# An antibody Fv against a GST N-terminal domain-containing protein

Our target is a GST N-terminal domain-containing protein from a Gammaproteobacteria bacterium: MLMLYGHPLSAPTREIRVLCHQLSIEYEMVVVQQTEDPYLPEALNPLCKVPMIDDDGFVLSEVHAIQRYLVQSRCAAEQLYPAQIKARAVADQWLAWQQRLALQSAELLYCRKLNPQLEATGRVERAESNLAQLLPELQMALADGSVDGSGCSLVTIAVGVSLQQLSQSGFSLLPWPAIERLRLASAAWPGFALTGADATVSA

We start from this Fv: VH: EVQLQESGAELVRPGTSVKMSCKAAGYNFLIFTLGWVKQRPGHGLEWIGDILPFYGTINYNEKFKGKATLTADTSSSTAYMQLSSLTSEDSALYYCARMDSSLEEVKSYWGQGTLVTVSA VL: DIVMTQSPASLSASVGETVTITCRASENVRFLLTWYQQKQGKSPQLLVYNAKKLAEGVPSRFSGSGSGTQFSLKINSLQPEDFGSYYCQHYSYPRSTFGTGTKLEIK

In silico complex, binder last:
């Protein structure tokens, strides 16, 4: 039995839950509710290693390491995670890139919706400035096919989770039409539909 | 300091409804799940369900679907539970609780309990 | 649904004795088991988590053990303040289950 340690509000946790539902992987989730603020940047809380899995005694943390492990150990890598060396390297590059996007989408959601007192601190403006530099890169990659926005993959799951989080924060993706098309398309995938705001369908 | 303050005791008649509250203080109400637990004399503790206020996500114990209704008012940091179609089996002490869990540390915070007495 | 069964349901013991309370899960819950202590008229208080880790402020005379489907709470050298009720709990989002309870009485 696969055990997942995470939180329903955690974007990295949702990346794993989406993957599990897309691959029909059975899992149980343990909610980790840290003391005061479970959304502190990981650099400020280095002892908190969520999401984390326990797969019949094999313990693994780091969201993208977990995703790579799951697709490979469940023999489902063909479409989701390329085996060809150069294609895999490009996928890995975009997964690393997505972690920078995820920091900004989490920051924006937190400051706008979860702790609005922080709007006066300039953190929203900083996150929006960083997004204005990141999103054109993704828009171009979707437009030229470097990222295949038409299908489910480890990359589009990871990016899609951050895009849903941006939408939840009230951030507009209208300036980046290919990104907005990916956000809309991914929301219809079973993994996203089952892990949305209604956690009652997550098991 | 985390505090959960529950509403006072209720004496109610069979077939009616009752609504109790749990006011949270000392933490960000939106981002932590808040649970409800029933304790009947001789029956121990029963989990009723929980709510994650930011999403409004509610998870019920199957035994309590249709009996309990969980809601939250984010502007007042207050969770509510309504019990409907009351019978003598609903006479119990009801707790709200926040149960934090991690791989390194676990904490729990409980309200003082709301006593509900159902009598003809 | 997971059923958590404690035994014994009731236990009488003297101060200074060592007692063991057990909790059996109907399914494998690994180490995801929590023990609560509830004294008369008080809210439950966390005692042991992840099967064997003591909560902050809990005396070392308490110890938890087990994994999978069988768990134990051991209390060495009982003190007067240890009498009350004990509950195990398993939580796996979105569901939670408490054990049936064990009442620990003096004598």
């Amino acid at each position: 039995m696969l055990m997942l340690y995470g939180h329903p509000l955690s974007a990295p946790t949702r990346e794993i839950r989406v993957l599990c539902h897309q691959l029909s992987i059975e899992y149980e989730m343990v909610v980790v509710q840290q003391t005061e603020d479970p959304y502190l940047p990981e650099a400020l809380n280095p002892l908190c290693k969520v999401p984390m899995i326990d797969d019949d005694g094999f313990v693994l943390s780091e969201v993208h390491a977990i995703q790579r492990y799951l697709v490979q150990s469940r023999c489902a890598a063909e479409q989701l995670y390329p085996a060809q060396i150069k294609a895999r390297a490009v996928a890995d590059q975009w997964l690393a890139w997505q972690q920078r996007l995820a920091l900004q989408s989490a920051e924006l959601l937190y400051c706008r919706k979860l702790n609005p007192q922080l709007e006066a601190t300039g953190r929203v403006e900083r996150a929006e400035s960083n997004l204005a530099q990141l999103l054109p890169e993704l828009q171009m990659a979707l437009a030229d096919g470097s990222v295949d926005g038409s299908g489910c993959s480890l990359v589009t799951i990871a990016v899609g989770v951050s895009l849903q989080q941006l939408s939840q924060s009230g951030f507009s993706l209208l300036p980046w039409p290919a990104i907005e098309r990916l956000r809309l398309a991914s929301a219809a995938w079973p993994g996203f539909a089952l892990t949305g705001a209604d956690a009652t369908v997550s098991a | 300091e985390v505090q959960l303050q529950e509403s006072g005791a209720e004496l109610v008649r069979p077939g009616t409804s009752v609504k109790m509250s749990c006011k949270a203080a000392g933490y960000n109400f939106l981002i932590f799940t808040l649970g409800w637990v029933k304790q009947r004399p001789g029956h121990g503790l029963e989990w009723i369900g929980d709510i994650l206020p930011f999403y409004g996500t509610i998870n019920y114990n199957e035994k309590f679907k249709g009996k309990a209704t969980l809601t939250a008012d984010t502007s007042s940091s207050t969770a509510y539970m309504q019990l409907s179609s009351l019978t003598s089996e609903d006479s119990a002490l009801y707790y709200c609780a926040r149960m934090d869990s991690s791989l390194e540390e676990v904490k729990s915070y409980w309200g003082q309990g709301t006593l509900v007495t159902v009598s003809a | 649904d997971i059923v958590m069964t404690q035994s014994p349901a009731s236990l009488s013991a003297s101060v200074g004795e060592t007692v063991t309370i057990t909790c059996r899960a109907s399914e494998n819950v690994r180490f995801l088991l929590t023990w609560y202590q509830q004294k008369q008229g008080k809210s439950p208080q966390l005692l042991v988590y992840n099967a064997k880790k003591l909560a902050e402020g809990v005396p070392s005379r308490f110890s938890g053990s087990g994994s999978g489907t069988q768990f134990s709470l051991k209390i060495n050298s009982l003190q007067p303040e240890d009498f009350g009720s004990y509950y195990c709990q398993h939580y796996s989002y979105p569901r939670s289950t408490f054990g049936t309870g064990t009442k620990l009485e003096i004598k």

Nothing here is measured, as both the structures and the effects on binding are computed predictions.

## The target's N-terminus and Q33 loop

Introducing R30K into the light chain (LC; each chain is numbered sequentially) keeps the predicted affinity about the same. Arginine hydrogen-bonds to the backbone of target M1, rests against M3 and forms a salt bridge with D56. Lysine engages only M1, so the salt bridge seems dispensable. The starting Fv remains our parent, the best design so far.

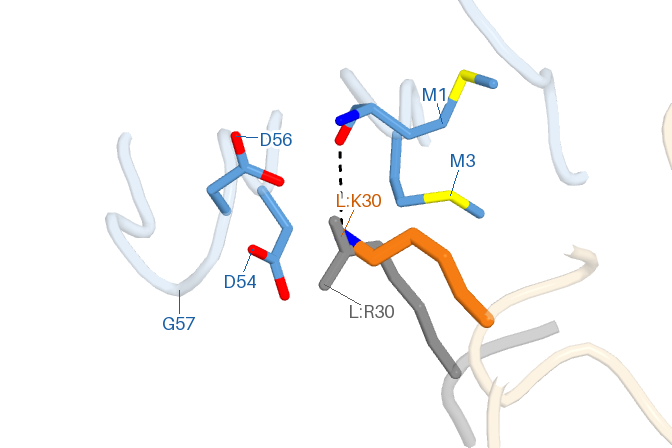
LC R30K near target M1, M3 and D56, with the old side chain gray, the new one orange and target residues blue. Each close-up shows one of several predicted models, with close polar atoms joined by dashes; the text follows the consensus of the predictions, so the two can differ.

Now compare S102Q in the heavy chain (HC) with the parent: predicted binding is a tie. Serine only grazes target V32 and Q34, while glutamine lies against Q33 and bonds to its backbone. But the pose shifts, and HC T33 loses its hydrogen bonds to that same residue, perhaps cancelling the gain. We keep serine.

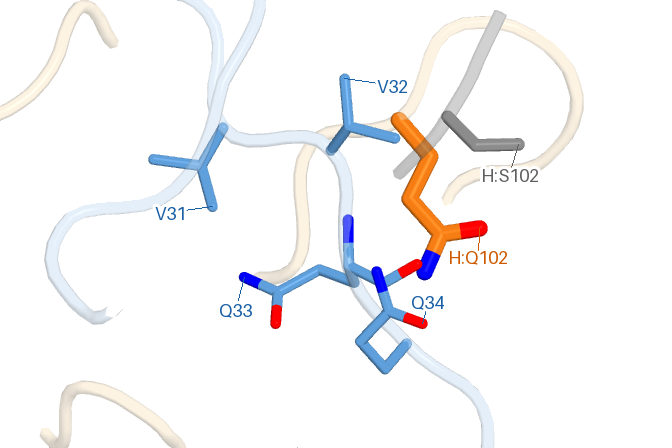
HC S102Q beside target V31 through Q34.

## The hydrophobic contacts of CDR-H2 and CDR-H3

The design bearing HC F54I/LC S92Y is predicted to engage the target less tightly than the parent. HC F54 lies against target L9, L109, K113 and L114, a largely nonpolar patch, while LC S92 hydrogen-bonds to target E28 and the M29 backbone. With no reliable structure for this design, we cannot say which substitution is responsible, and we keep neither.

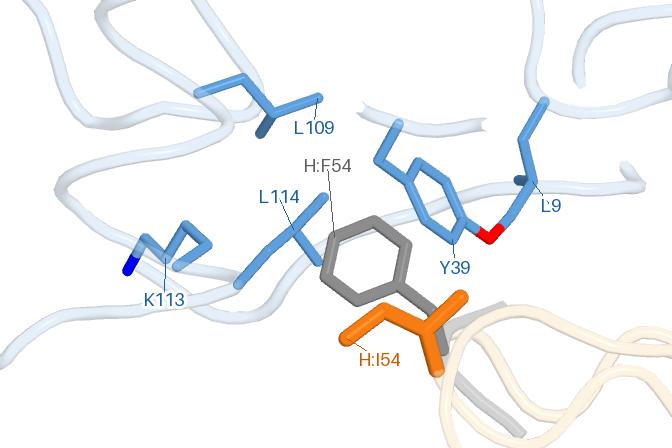
HC F54I among target L9, L109, K113 and L114.

After HC F54L/S101D, the binder is expected to hold on more loosely than the parent. Leucine may cover less of that patch than the ring does. Aspartate brings a charge to where HC S101 bonds with the backbone of target V31 and Q33. Either could hurt, but the pose is too uncertain to tell, and the parent stays.

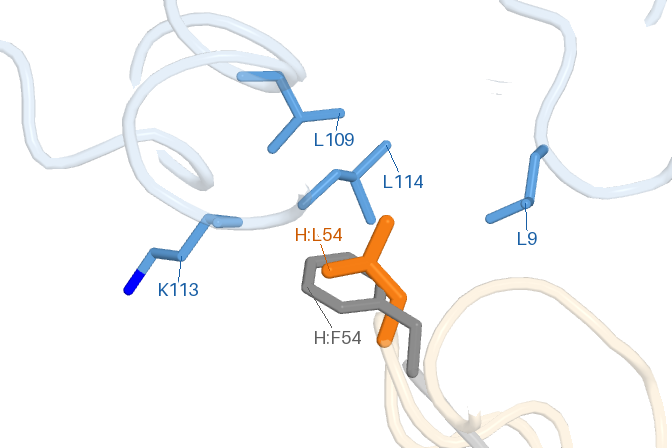
HC F54L facing target L9, L109, K113 and L114.

Introducing HC L103H lowers the predicted affinity. Leucine nestles against target Y5 and M52, and histidine cannot be placed with confidence. We can infer that these aromatic and sulfur-containing side chains prefer a nonpolar partner, so leucine stays.

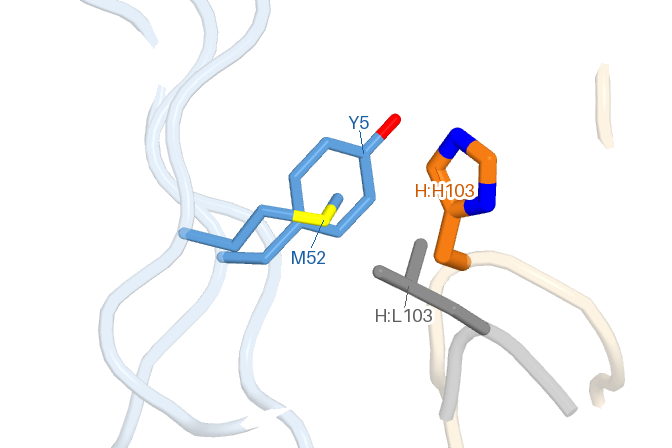
HC L103H next to target Y5 and M52.

Set HC F54V/S101H against the parent, and the predicted advantage goes to the parent. Valine may be too short to span the target's leucines, and histidine too bulky to sit so near the target's backbone. Again we have no dependable pose to check either idea, and both are dropped.

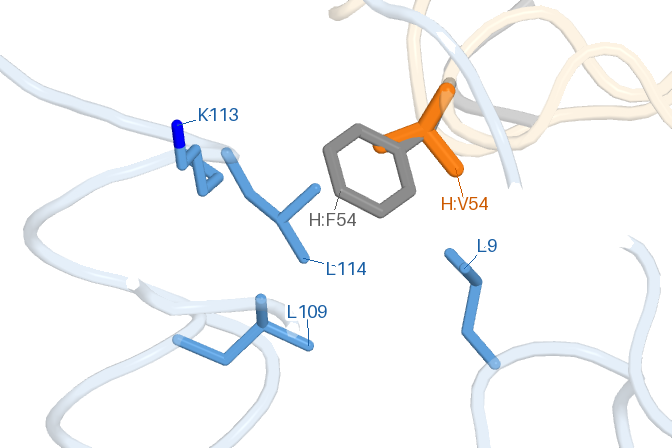
HC F54V with target L9, L109, K113 and L114.

## The light-chain contacts and the heavy-chain loops

The design bearing HC M99R/LC R30H is modelled as engaging the target more tightly than the parent. HC M99 makes a backbone hydrogen bond to target Q33, whereas arginine finds no consistent partner here. LC H30 leans on target M1 and M3, giving up the old hydrogen bond and salt bridge. The pose also shifts, and HC T33 loses its bonds to target Q33. These contacts do not explain the improvement, and we carry both substitutions forward in a new parent.

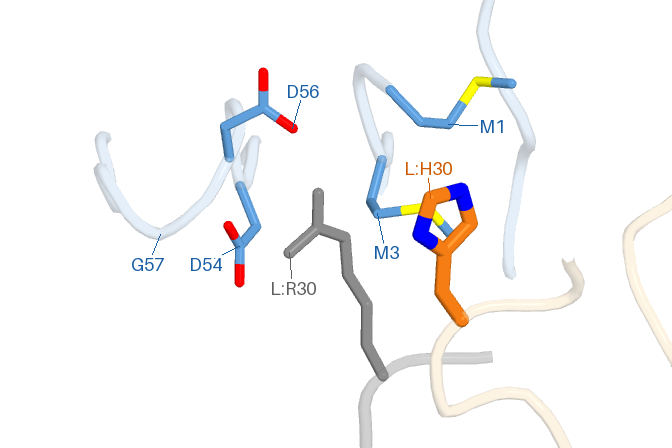
LC R30H beside target M1, M3 and D56.

After HC L52I/LC S92Y, the predicted grip is looser than that of the new parent. Isoleucine touches target P8 and L9 just as leucine does. Tyrosine lies against target M3 and E28 but lacks serine's hydrogen bonds, and the pose moves. That makes tyrosine the likelier cause, although it is not tested alone. Neither is kept.

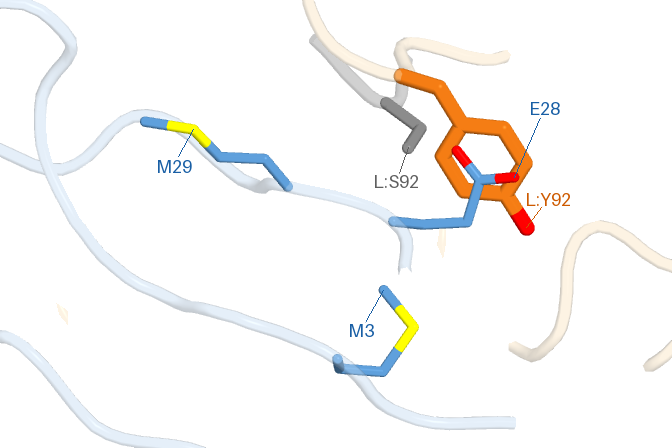
LC S92Y near target M3, E28 and M29.

Introducing HC I31Y reduces the computed affinity. Tyrosine preserves isoleucine's backbone bond to target H7 and its contacts with L9 and L114, and it also reaches P38 through P41. Nothing in those contacts accounts for the decline, which reminds us that a larger footprint need not help. We stay with isoleucine.

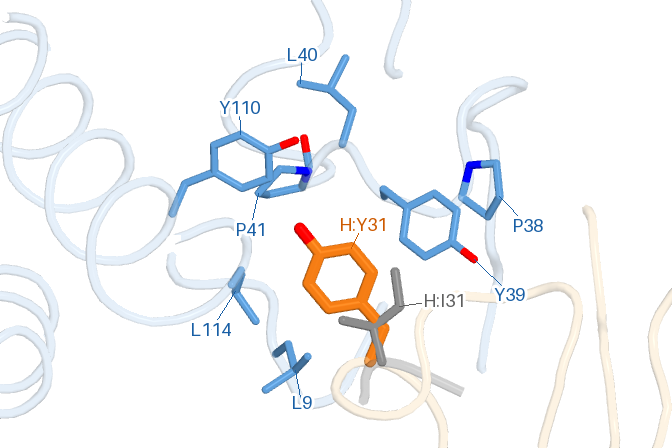
HC I31Y with target L9, P38 through P41, and L114.

LC S92V versus the parent comes out about even in predicted binding. Valine merely brushes target E28, losing serine's hydrogen bonds, and neighboring LC Y93 loses its backbone pairing with target M29. LC H30 picks up contact with target E28, which may compensate. Serine stays, though small size may matter more here than its hydroxyl.

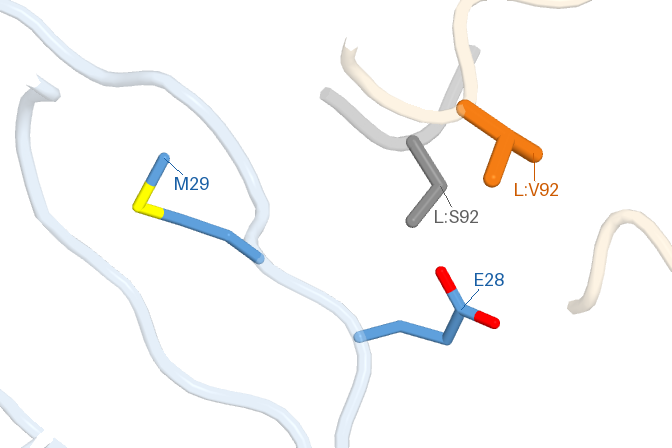
LC S92V beside target E28 and M29.

## CDR-H1 and the surface around target Q33

The design bearing HC T33Y is predicted to engage the target more tightly than the parent. In this parent, threonine has no lasting contact with the target. Tyrosine reaches target P8, V31 and Q33 and makes a backbone hydrogen bond to Q33, while HC F32 gains contact with target Q34 and T35. The ring plausibly covers nonpolar surface that threonine leaves open, outweighing losses such as the bond from LC S92 to target M29. This design becomes the parent.

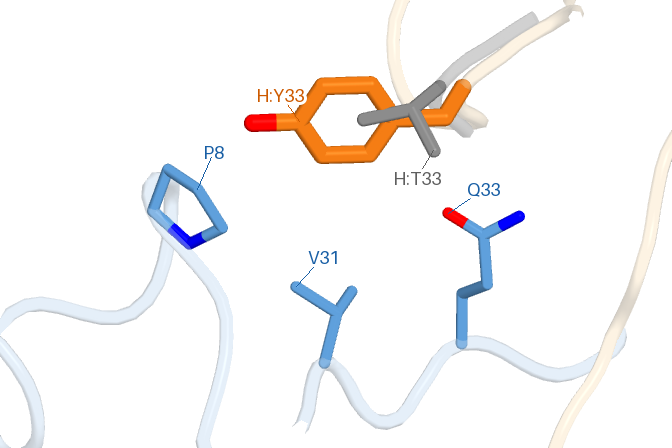
HC T33Y against target P8, V31 and Q33.

After HC R98K/D100L, the binder is expected to hold on far more loosely than the parent. Arginine only skims target Q33 and T35, and aspartate rests against Q33. Such modest contacts hardly explain so large a drop, and the design gives no trustworthy pose. Perhaps these charged residues help shape CDR-H3, and we retain both.

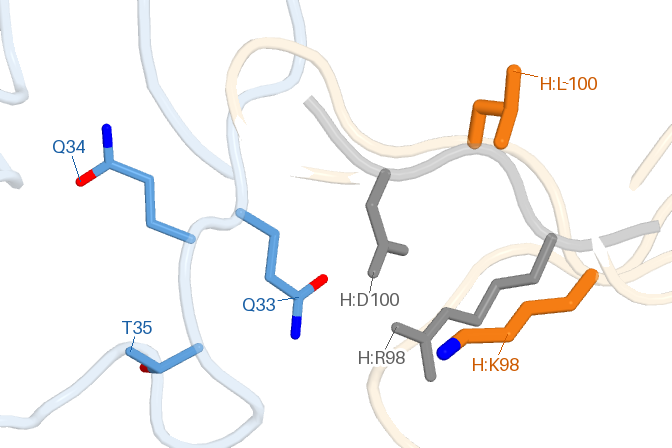
HC R98K/D100L near target Q33, Q34 and T35.

Introducing HC N28R weakens predicted binding. Asparagine hydrogen-bonds to the backbone of target L114, while arginine instead forms a salt bridge with E36 and a hydrogen bond with Y110. Elsewhere, HC Y55 loses its bond to target Q168, and LC R95 its salt bridge with target E28. The local gain may cost more across the interface than it brings, so asparagine stays.

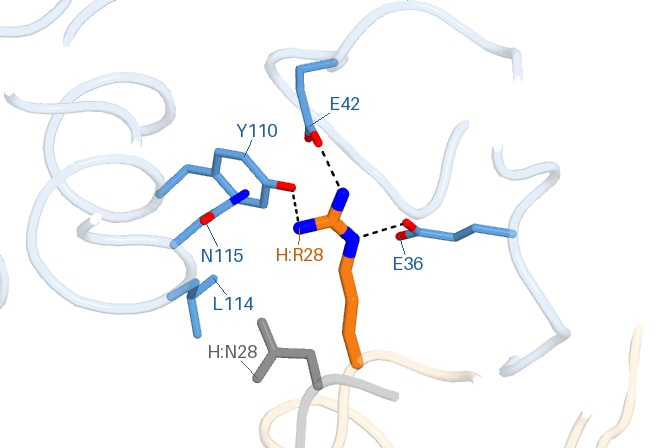
HC N28R among target E36, Y110 and L114.

Compare HC Y33L/I58A with the parent, and the predicted advantage goes to the variant. Leucine keeps the contacts with target P8 and V31 and the backbone bond to Q33, though it no longer presses against Q33. A ring therefore seems unnecessary. HC I58 has no stable contact, and alanine just grazes target T200. We cannot divide the credit, and both go forward.

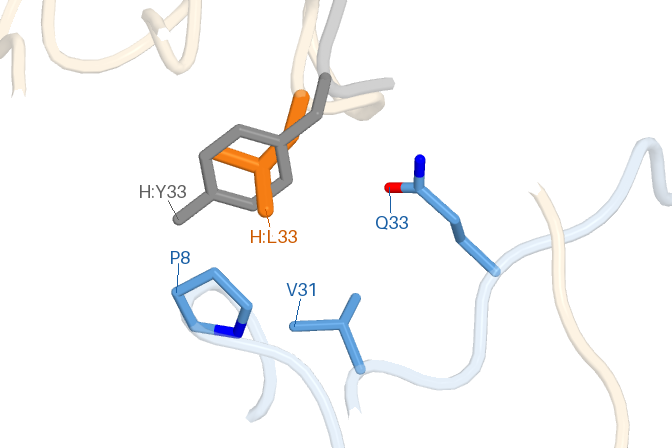
HC Y33L with target P8, V31 and Q33.

## The whole interface

The best design carries HC T33L/I58A/M99R and LC R30H. It is predicted to bind far better than the start, with moderate confidence in its modelled interface.

Here is its sequence: VH: EVQLQESGAELVRPGTSVKMSCKAAGYNFLIFLLGWVKQRPGHGLEWIGDILPFYGTANYNEKFKGKATLTADTSSSTAYMQLSSLTSEDSALYYCARRDSSLEEVKSYWGQGTLVTVSA VL: DIVMTQSPASLSASVGETVTITCRASENVHFLLTWYQQKQGKSPQLLVYNAKKLAEGVPSRFSGSGSGTQFSLKINSLQPEDFGSYYCQHYSYPRSTFGTGTKLEIK

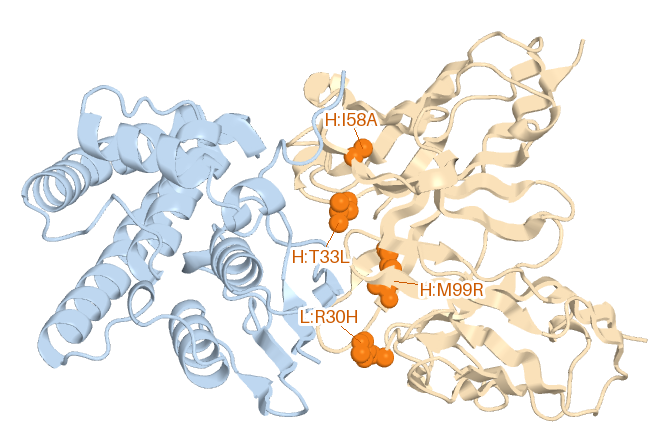
The final complex, with the target pale blue, the binder pale orange and side chains that differ from the start as orange spheres.

So what does this target want? The predictions favor nonpolar side chains on its hydrophobic patches: leucine or tyrosine at HC 33 over target P8 and V31, and leucine at HC 103 against target Y5 and M52. Phenylalanine probably suits HC 54, though it is only ever replaced alongside another substitution.

Around these, they favor isoleucine at HC 31, and small polar residues at HC 28 and 101, next to the target's backbone. LC 92 accepts serine or valine, and LC 30 needs no salt bridge. They argue against histidine at HC 103, replacing HC R98 and D100 together, and adding bulk at HC 28 or 31 simply to reach more of the target.